User: A tyrosine on a strand of my target, a bacterial GIY-YIG catalytic domain protein, offers a binder both an aromatic ring and a hydroxyl. I have a 71-residue minibinder to set against it.

Target: MDPGPRRGDGGMMEKKFWVYMLASKEYGTLYIGVTSDLKKRIWEHKSKVAEGFTEKYDVQNLVWFEEHQNAESAITREKQMKEWKREWKLNRIKDMNPEWRDLYEDICK

Starting binder: QKKLSDKTLDIIFDIKDRFDMAYLAIMEELSPKGKESKKKAVYKIYKKVQKGYYQLFEKYLYSEDDDEDDD

A model of the two together, with the target as the first chain:
């Protein structure tokens, strides 16, 4: 059985990595993270809020993300972004997602 | 020189995420009370842990030994 996948299906894994930002609301509290599985990671954040562990600040909306081909690139980017002024983070969100939509449903499709 | 496996890397990402989220929760708890000296102390601890976290990645992800021929 040889399906023609969109990628080379020779047993080589194409590992992707993601830098992402969560927000509590438009112009709210921001969180920056890195992961190898964006859908799973955002689901985990939303599940933690539902459990009440982080209920107080409710940072669960995916407002920005960036794909990287390797962990080194993603980690380097996340480190830089955590040192950015808040205004710079907000500008990146406005460039990609000016309506501050929760992008989670977009990545789940 | 050893590199982190994908599985180990994913676990470290999860641990970092849990620590960073705990930090945000602590800082939110301290904010409405005007506890600036406690916020500074927590921030200093947080930055030391972040430094260690990034040093771990730097040591095991940016390995120069991976440029060996592995035929």
């Amino acid at each position: 059985m040889d399906p023609g996948p969109r990628r080379g299906d020779g047993g080589m894994m194409e590992k992707k990595f993601w830098v992402y930002m969560l927000a509590s609301k438009e112009y709210g509290t921001l969180y920056i993270g890195v992961t190898s599985d964006l859908k799973k990671r955002i689901w985990e954040h939303k599940s933690k809020v539902a459990e009440g562990f982080t209920e107080k600040y409710d940072v669960q909306n995916l407002v920005w993300f960036e794909e990287h081909q390797n962990a080194e690139s993603a980690i380097t980017r996340e480190k830089q972004m955590k040192e950015w002024k808040r205004e710079w983070k907000l500008n990146r969100i406005k460039d990609m997602n000016p309506e501050w939509r929760d992008l989670y449903e977009d990545i789940c499709k | 020189q050893k590199k982190l496996s994908d599985k180990t890397l994913d676990i470290i990402f999860d641990i970092k995420d849990r620590f960073d989220m705990a930090y945000l929760a602590i800082m939110e708890e301290l904010s409405p009370k005007g506890k600036e000296s406690k916020k500074k102390a927590v921030y200093k601890i947080y930055k030391k842990v972040q430094k260690g976290y990034y040093q771990l990645f730097e040591k095991y992800l940016y390995s120069e030994d991976d440029d060996e021929d592995d035929d």

How does it sit?

Reply: Its first helix crosses that tyrosine, the target's Tyr31, while its second lies against the target helix bearing Ile75 and Glu78. All structures and outcomes here are computed, with nothing measured in a laboratory.

User: What does L24Q+A25M do to the binder?

Reply: Predicted affinity is about the same. On the first helix, Gln24 keeps leucine's contacts with the target's Tyr31 and Tyr57 and adds a hydrogen bond to its Leu30 backbone. Met25 reaches the target's Phe53, but these extra contacts bring no net gain.

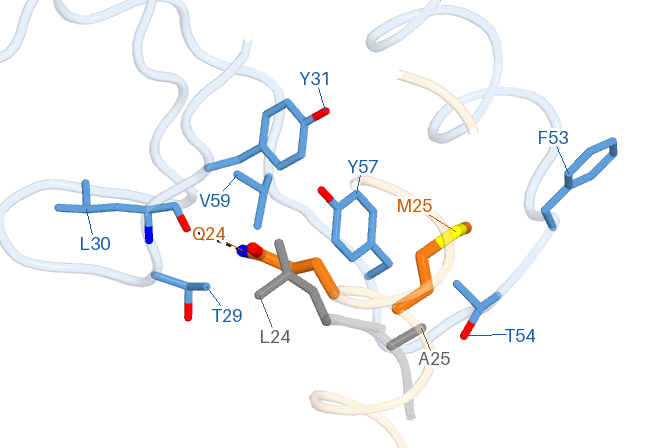
L24Q+A25M near the target's Leu30, Tyr31 and Tyr57, with old side chains gray, new ones orange and target residues blue. Only one of the repeated predictions is pictured each time, with dashes for its possible hydrogen bonds; the text counts only contacts that most of the models share.

User: And L9H+D17E+E29N?

Reply: Predicted binding is weaker, with no reliable placement of the binder. Originally, Leu9 rests on the target's Phe17, Glu29 pairs with its Lys56, and Asp17 bonds to its Tyr20, Tyr31, His45 and Arg41. Longer glutamate may fit that polar cluster poorly, but any of the three mutations could be responsible.

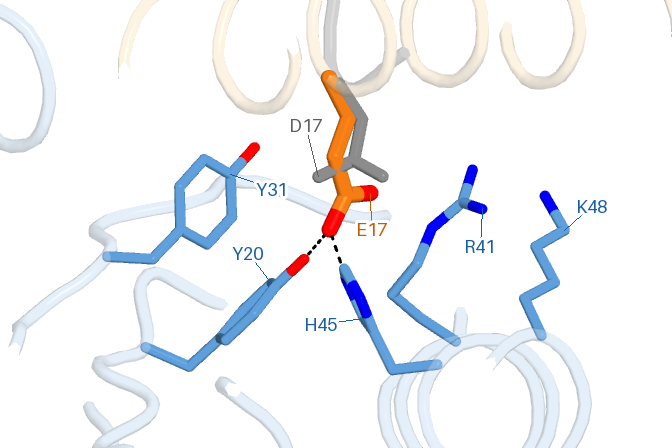
D17E among the target's Tyr20, Tyr31, Arg41 and His45.

User: What about F13A+D20H+F57Y?

Reply: Predicted affinity decreases. The binder's Phe13 covers the target's Phe17, Val34, Thr35 and Ile75, whereas alanine only grazes Val34 and Arg41. His20 gives up a salt bridge to the target's Lys82, while the binder's Tyr57 keeps touching Ile75. The binder shifts, plausibly because a hydrophobic patch is left unfilled.

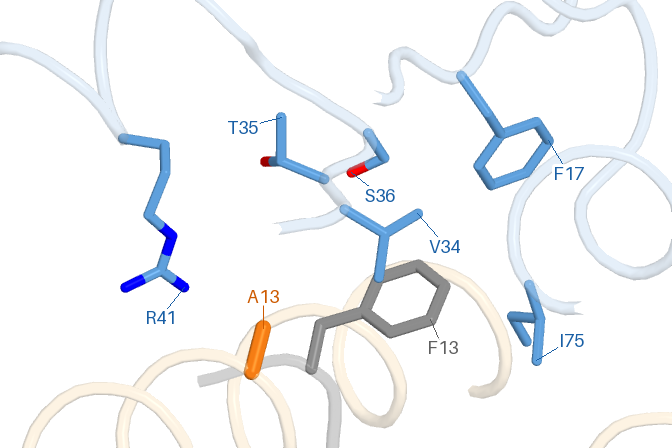
F13A beside the target's Phe17, Val34 and Ile75.

User: How does D6N+F13Y+R18E fare?

Reply: This mutant is predicted to bind more weakly. Asn6 still touches the target's Lys15, and Glu18 turns a likely repulsion from its Lys48 into a salt bridge. Tyr13, however, hydrogen-bonds to the target's Glu78 and leaves Phe17 and Ile75, which may cost more than the new bonds return.

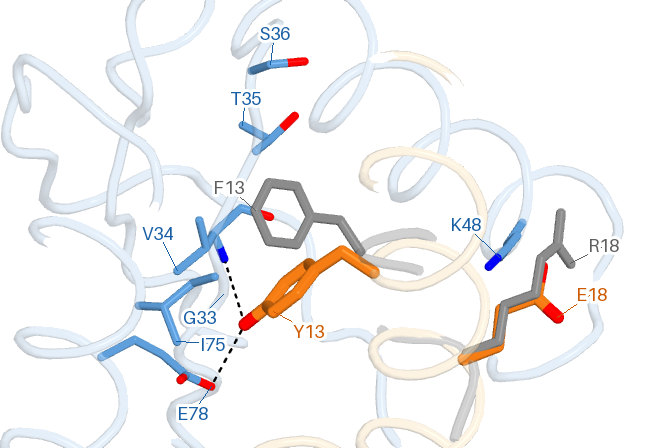
F13Y+R18E with the target's Val34, Lys48 and Glu78.

User: What happens with D14Q+Y54F?

Reply: Predicted binding hardly changes. Gln14 trades a salt bridge with the target's Arg41 for a hydrogen bond to its Glu44. On the second helix, Phe54 keeps the packing against the target's Ile75, Glu78 and Lys79. The lost hydroxyl's bond to Glu78 passes to the binder's Tyr53, perhaps compensating.

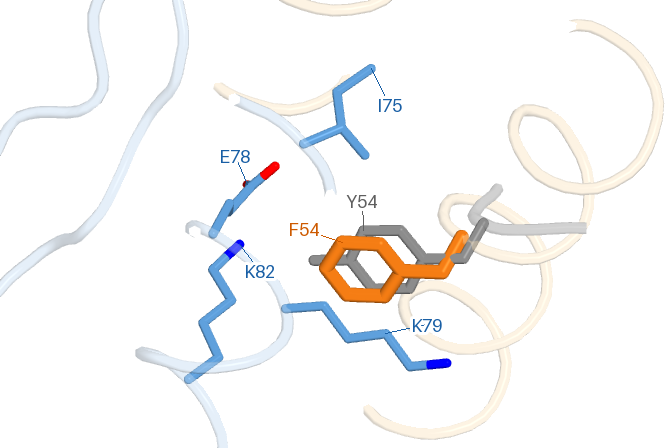
Y54F against the target's Ile75, Glu78 and Lys79.

User: And D20N+A25Y+Y62L?

Reply: Predicted affinity holds steady. Asn20 stays on the target's Tyr31 but loses the Lys82 salt bridge, and Tyr25 lies against the target's Thr54 and Lys56. In the binder's tail, Leu62 still touches the target's Glu72 but cannot hydrogen-bond to Thr76. Neither lost bond looks essential.

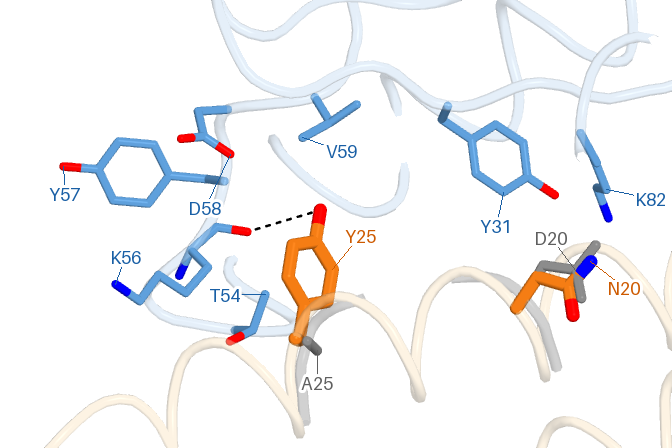
D20N+A25Y near the target's Tyr31, Thr54, Lys56 and Lys82.

User: Does Y54W+F57T make a difference?

Reply: No clear change in binding is predicted. Trp54 leaves the target's Ile75 and spreads over Glu78, Lys79 and Lys82, whose long side chains can support a ring. Thr57 still touches Ile75, so the binder apparently manages without an aromatic there.

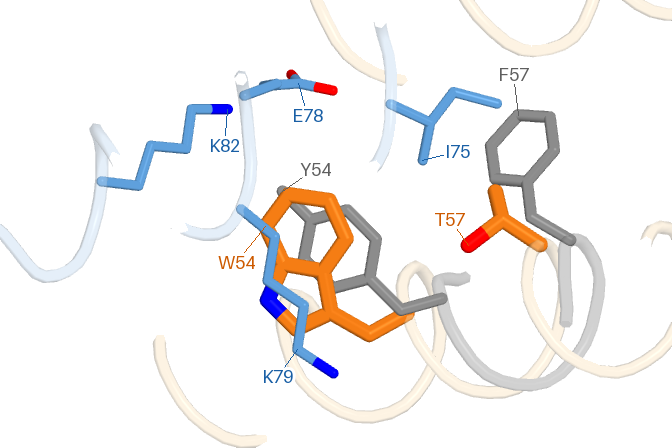
Y54W+F57T facing the target's Ile75, Glu78, Lys79 and Lys82.

User: What about D20Q+Y54K+L61W?

Reply: Predicted affinity is far lower, and no dependable pose emerges. Gln20 removes the charge facing the target's Lys82, Lys54 replaces a ring with a positive charge near its Lys79, and Trp61 adds bulk where leucine meets its Ala71. Repulsion or crowding is possible, but neither is isolated.

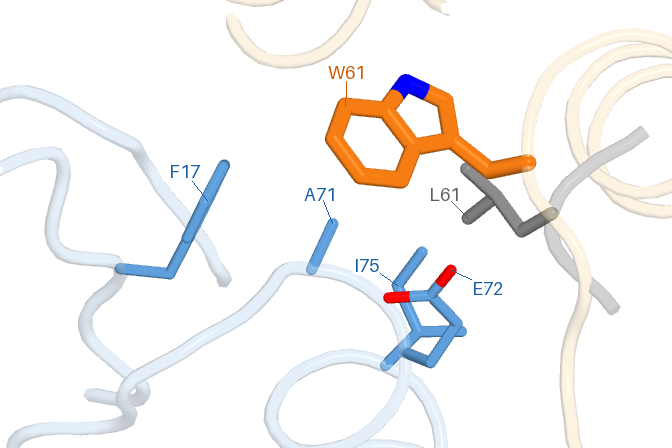
L61W near the target's Phe17, Ala71 and Glu72.

User: And F13M+D20V+L61M?

Reply: Predicted binding is much weaker, again without a trustworthy pose. Flexible methionines replace the side chains resting on the target's Phe17 and Ala71, and valine, a poor helix former, cannot pair with its Lys82. Hydrophobicity alone seems insufficient, though the cause is unclear.

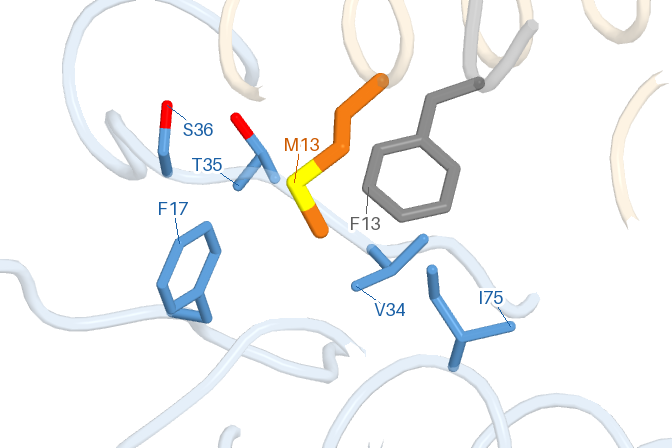
F13M beside the target's Phe17, Val34 and Ile75.

User: What does R18Q+F57L do?

Reply: It is predicted to strengthen binding, and replaces the starting binder as the best design so far. Gln18 makes no lasting contact but removes a positive charge near the target's Lys48, which may relieve repulsion. Leu57 packs against the target's Ile75 as phenylalanine does, and the binder's Asp20 gains a hydrogen bond to Tyr31. Both mutations carry forward, their separate effects unknown.

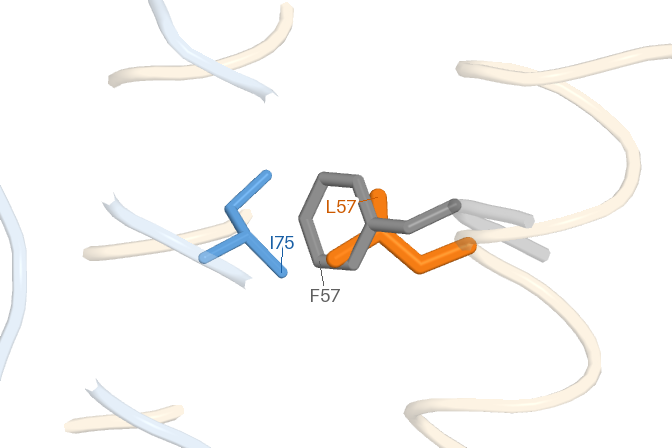
F57L beside the target's Ile75.

User: What if D17H+Y62M is added to that?

Reply: Predicted affinity stays level with the best design so far. His17 leans on the target's Arg41, giving up aspartate's salt bridge and hydrogen bonds, while Met62 exchanges hydrogen bonds for packing on the target's Glu72 and Ile75. The contacts don't explain why losing so much polar bonding costs so little.

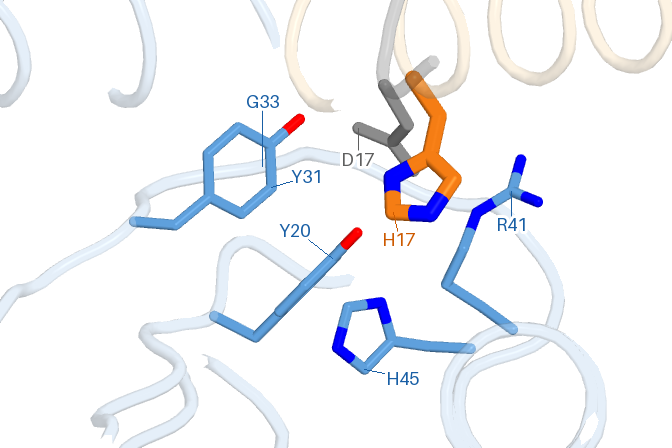
D17H among the target's Tyr20, Tyr31, Arg41 and His45.

User: And D17H+E28Q instead?

Reply: Again, predicted binding is essentially unchanged. Here His17 packs against the target's Tyr31, Arg41 and His45, hydrogen-bonding to the last. Gln28 stays on the target's Tyr57 and adds a bond to its Lys56 backbone. Together, these two mutants suggest that position 17 need not be negative.

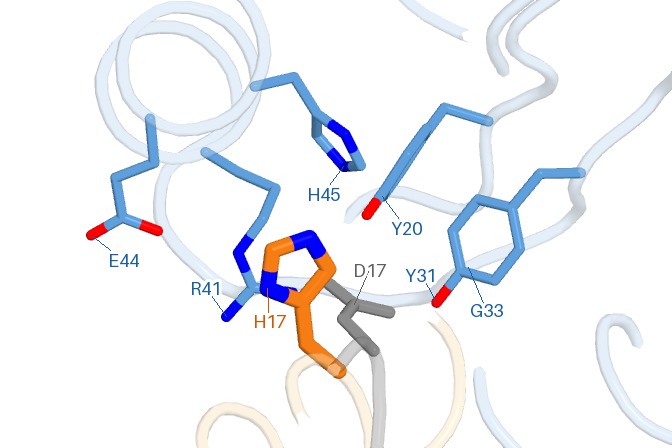
D17H with the target's Tyr31, Arg41, Glu44 and His45.

User: How about K16Q+E58R?

Reply: This pair is predicted to weaken binding. Gln16 removes a positive charge near the target's Lys82 but makes only glancing contact. On the second helix, Arg58 loses glutamate's salt bridge to the target's Lys79 and finds no stable partner, so the charge reversal is a plausible cause.

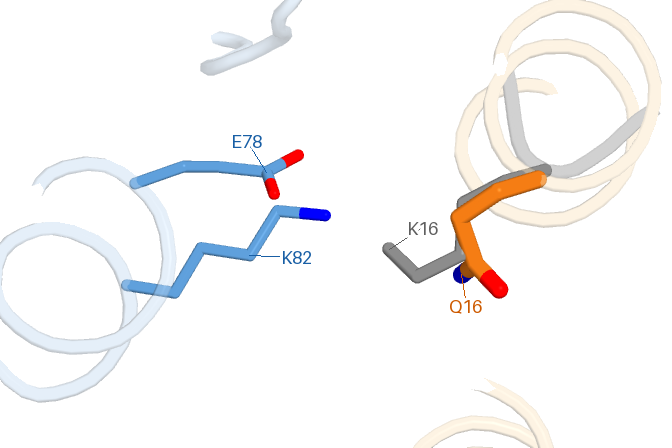
K16Q near the target's Glu78 and Lys82.

User: What does L24W+Y54E+Y62K give?

Reply: Predicted affinity decreases sharply. Trp24 moves off the target's Tyr31 onto its Thr29 and Tyr57. Glu54 only brushes the target's Lys79, abandoning Ile75 and Glu78, and Lys62 loses hold of Glu72 and Thr76. Stripping two rings from the target's helix probably removes too much packing.

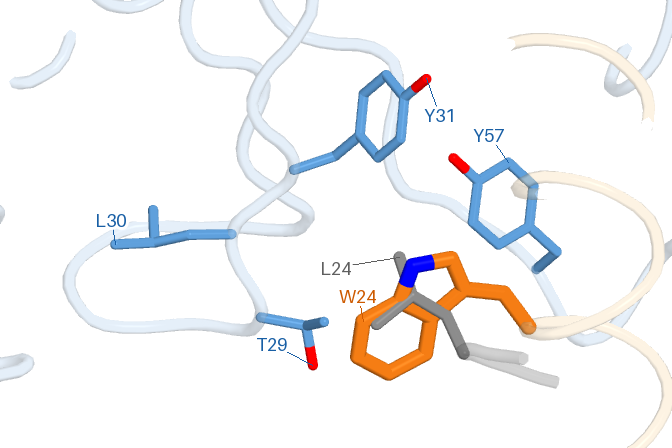
L24W near the target's Thr29, Tyr31 and Tyr57.

User: And L9M+D17S+L24K?

Reply: This mutant is predicted to bind far more weakly. Met9, like the leucine in the best design so far, scarcely reaches the target. Little Ser17 keeps only the bond to the target's His45, and Lys24 leaves its Tyr31, as does the binder's Met21. Uncovering that tyrosine may explain the loss.

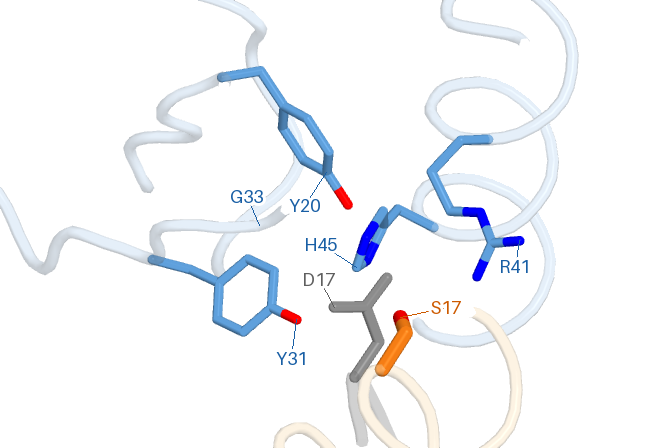
D17S among the target's Tyr20, Tyr31, Arg41 and His45.

User: What about F13L+A25G+L57F?

Reply: Predicted affinity is much higher, making this the best design so far. Leu13 keeps the contacts with the target's Phe17 and Ile75 while releasing Val34 and Thr35. Gly25 replaces alanine's packing on the target's Tyr57 with a backbone hydrogen bond, and the binder's restored Phe57 sits on Ile75. Its Asp17 also gains a backbone hydrogen bond with Tyr31. Smaller side chains may let the first helix settle better, though no single mutation can take the credit.

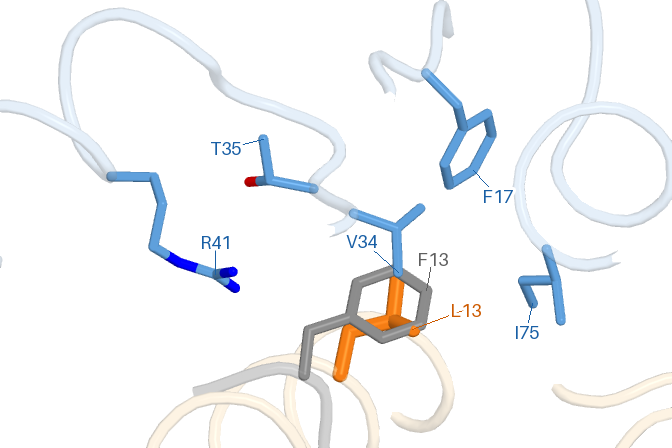
F13L beside the target's Phe17, Val34 and Ile75.

User: Which design comes out best overall?

Reply: That one, which carries F13L+R18Q+A25G relative to the start. Its modelled interface is confident, and its predicted binding is far stronger than the starting binder's.

Final binder: QKKLSDKTLDIILDIKDQFDMAYLGIMEELSPKGKESKKKAVYKIYKKVQKGYYQLFEKYLYSEDDDEDDD

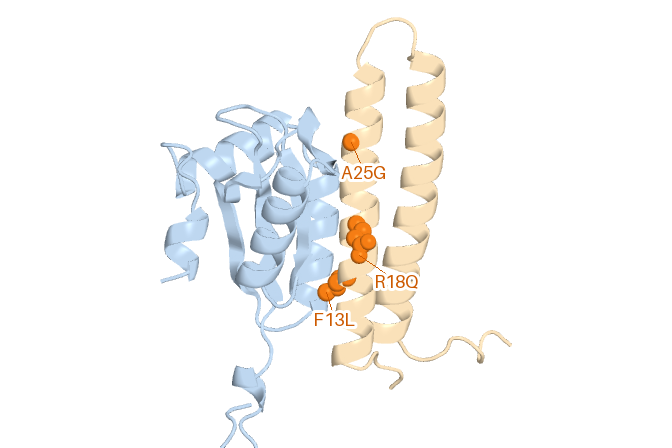
The whole final complex, with the target pale blue, the binder pale orange and side chains that differ from the start as orange spheres.

User: So what does this target want from a binder?

Reply: The predictions favor covering two areas, though every mutant combines mutations, so single-position preferences are inferences. Around the target's Tyr31, they favor Met21 and Leu24 for packing, with aspartate or histidine at 17 facing its Arg41 and His45. Glycine at 25 suits the best design, although larger residues are tolerated.

Around the target's Phe17 and Ile75, they favor leucine at 13, with phenylalanine also workable. Position 54 appears to need an aromatic ring along the target's helix, whereas 57 and 62 are more forgiving.

Around these areas, the favored design keeps acidic Asp10, Asp20, Glu29 and Glu58 opposite target lysines, and neutral glutamine at 18. The predictions caution against alanine, tyrosine or methionine at 13, serine or glutamate at 17, lysine or tryptophan at 24, a charge at 54 and arginine at 58, all of which appear only in mutants with lower predicted affinity.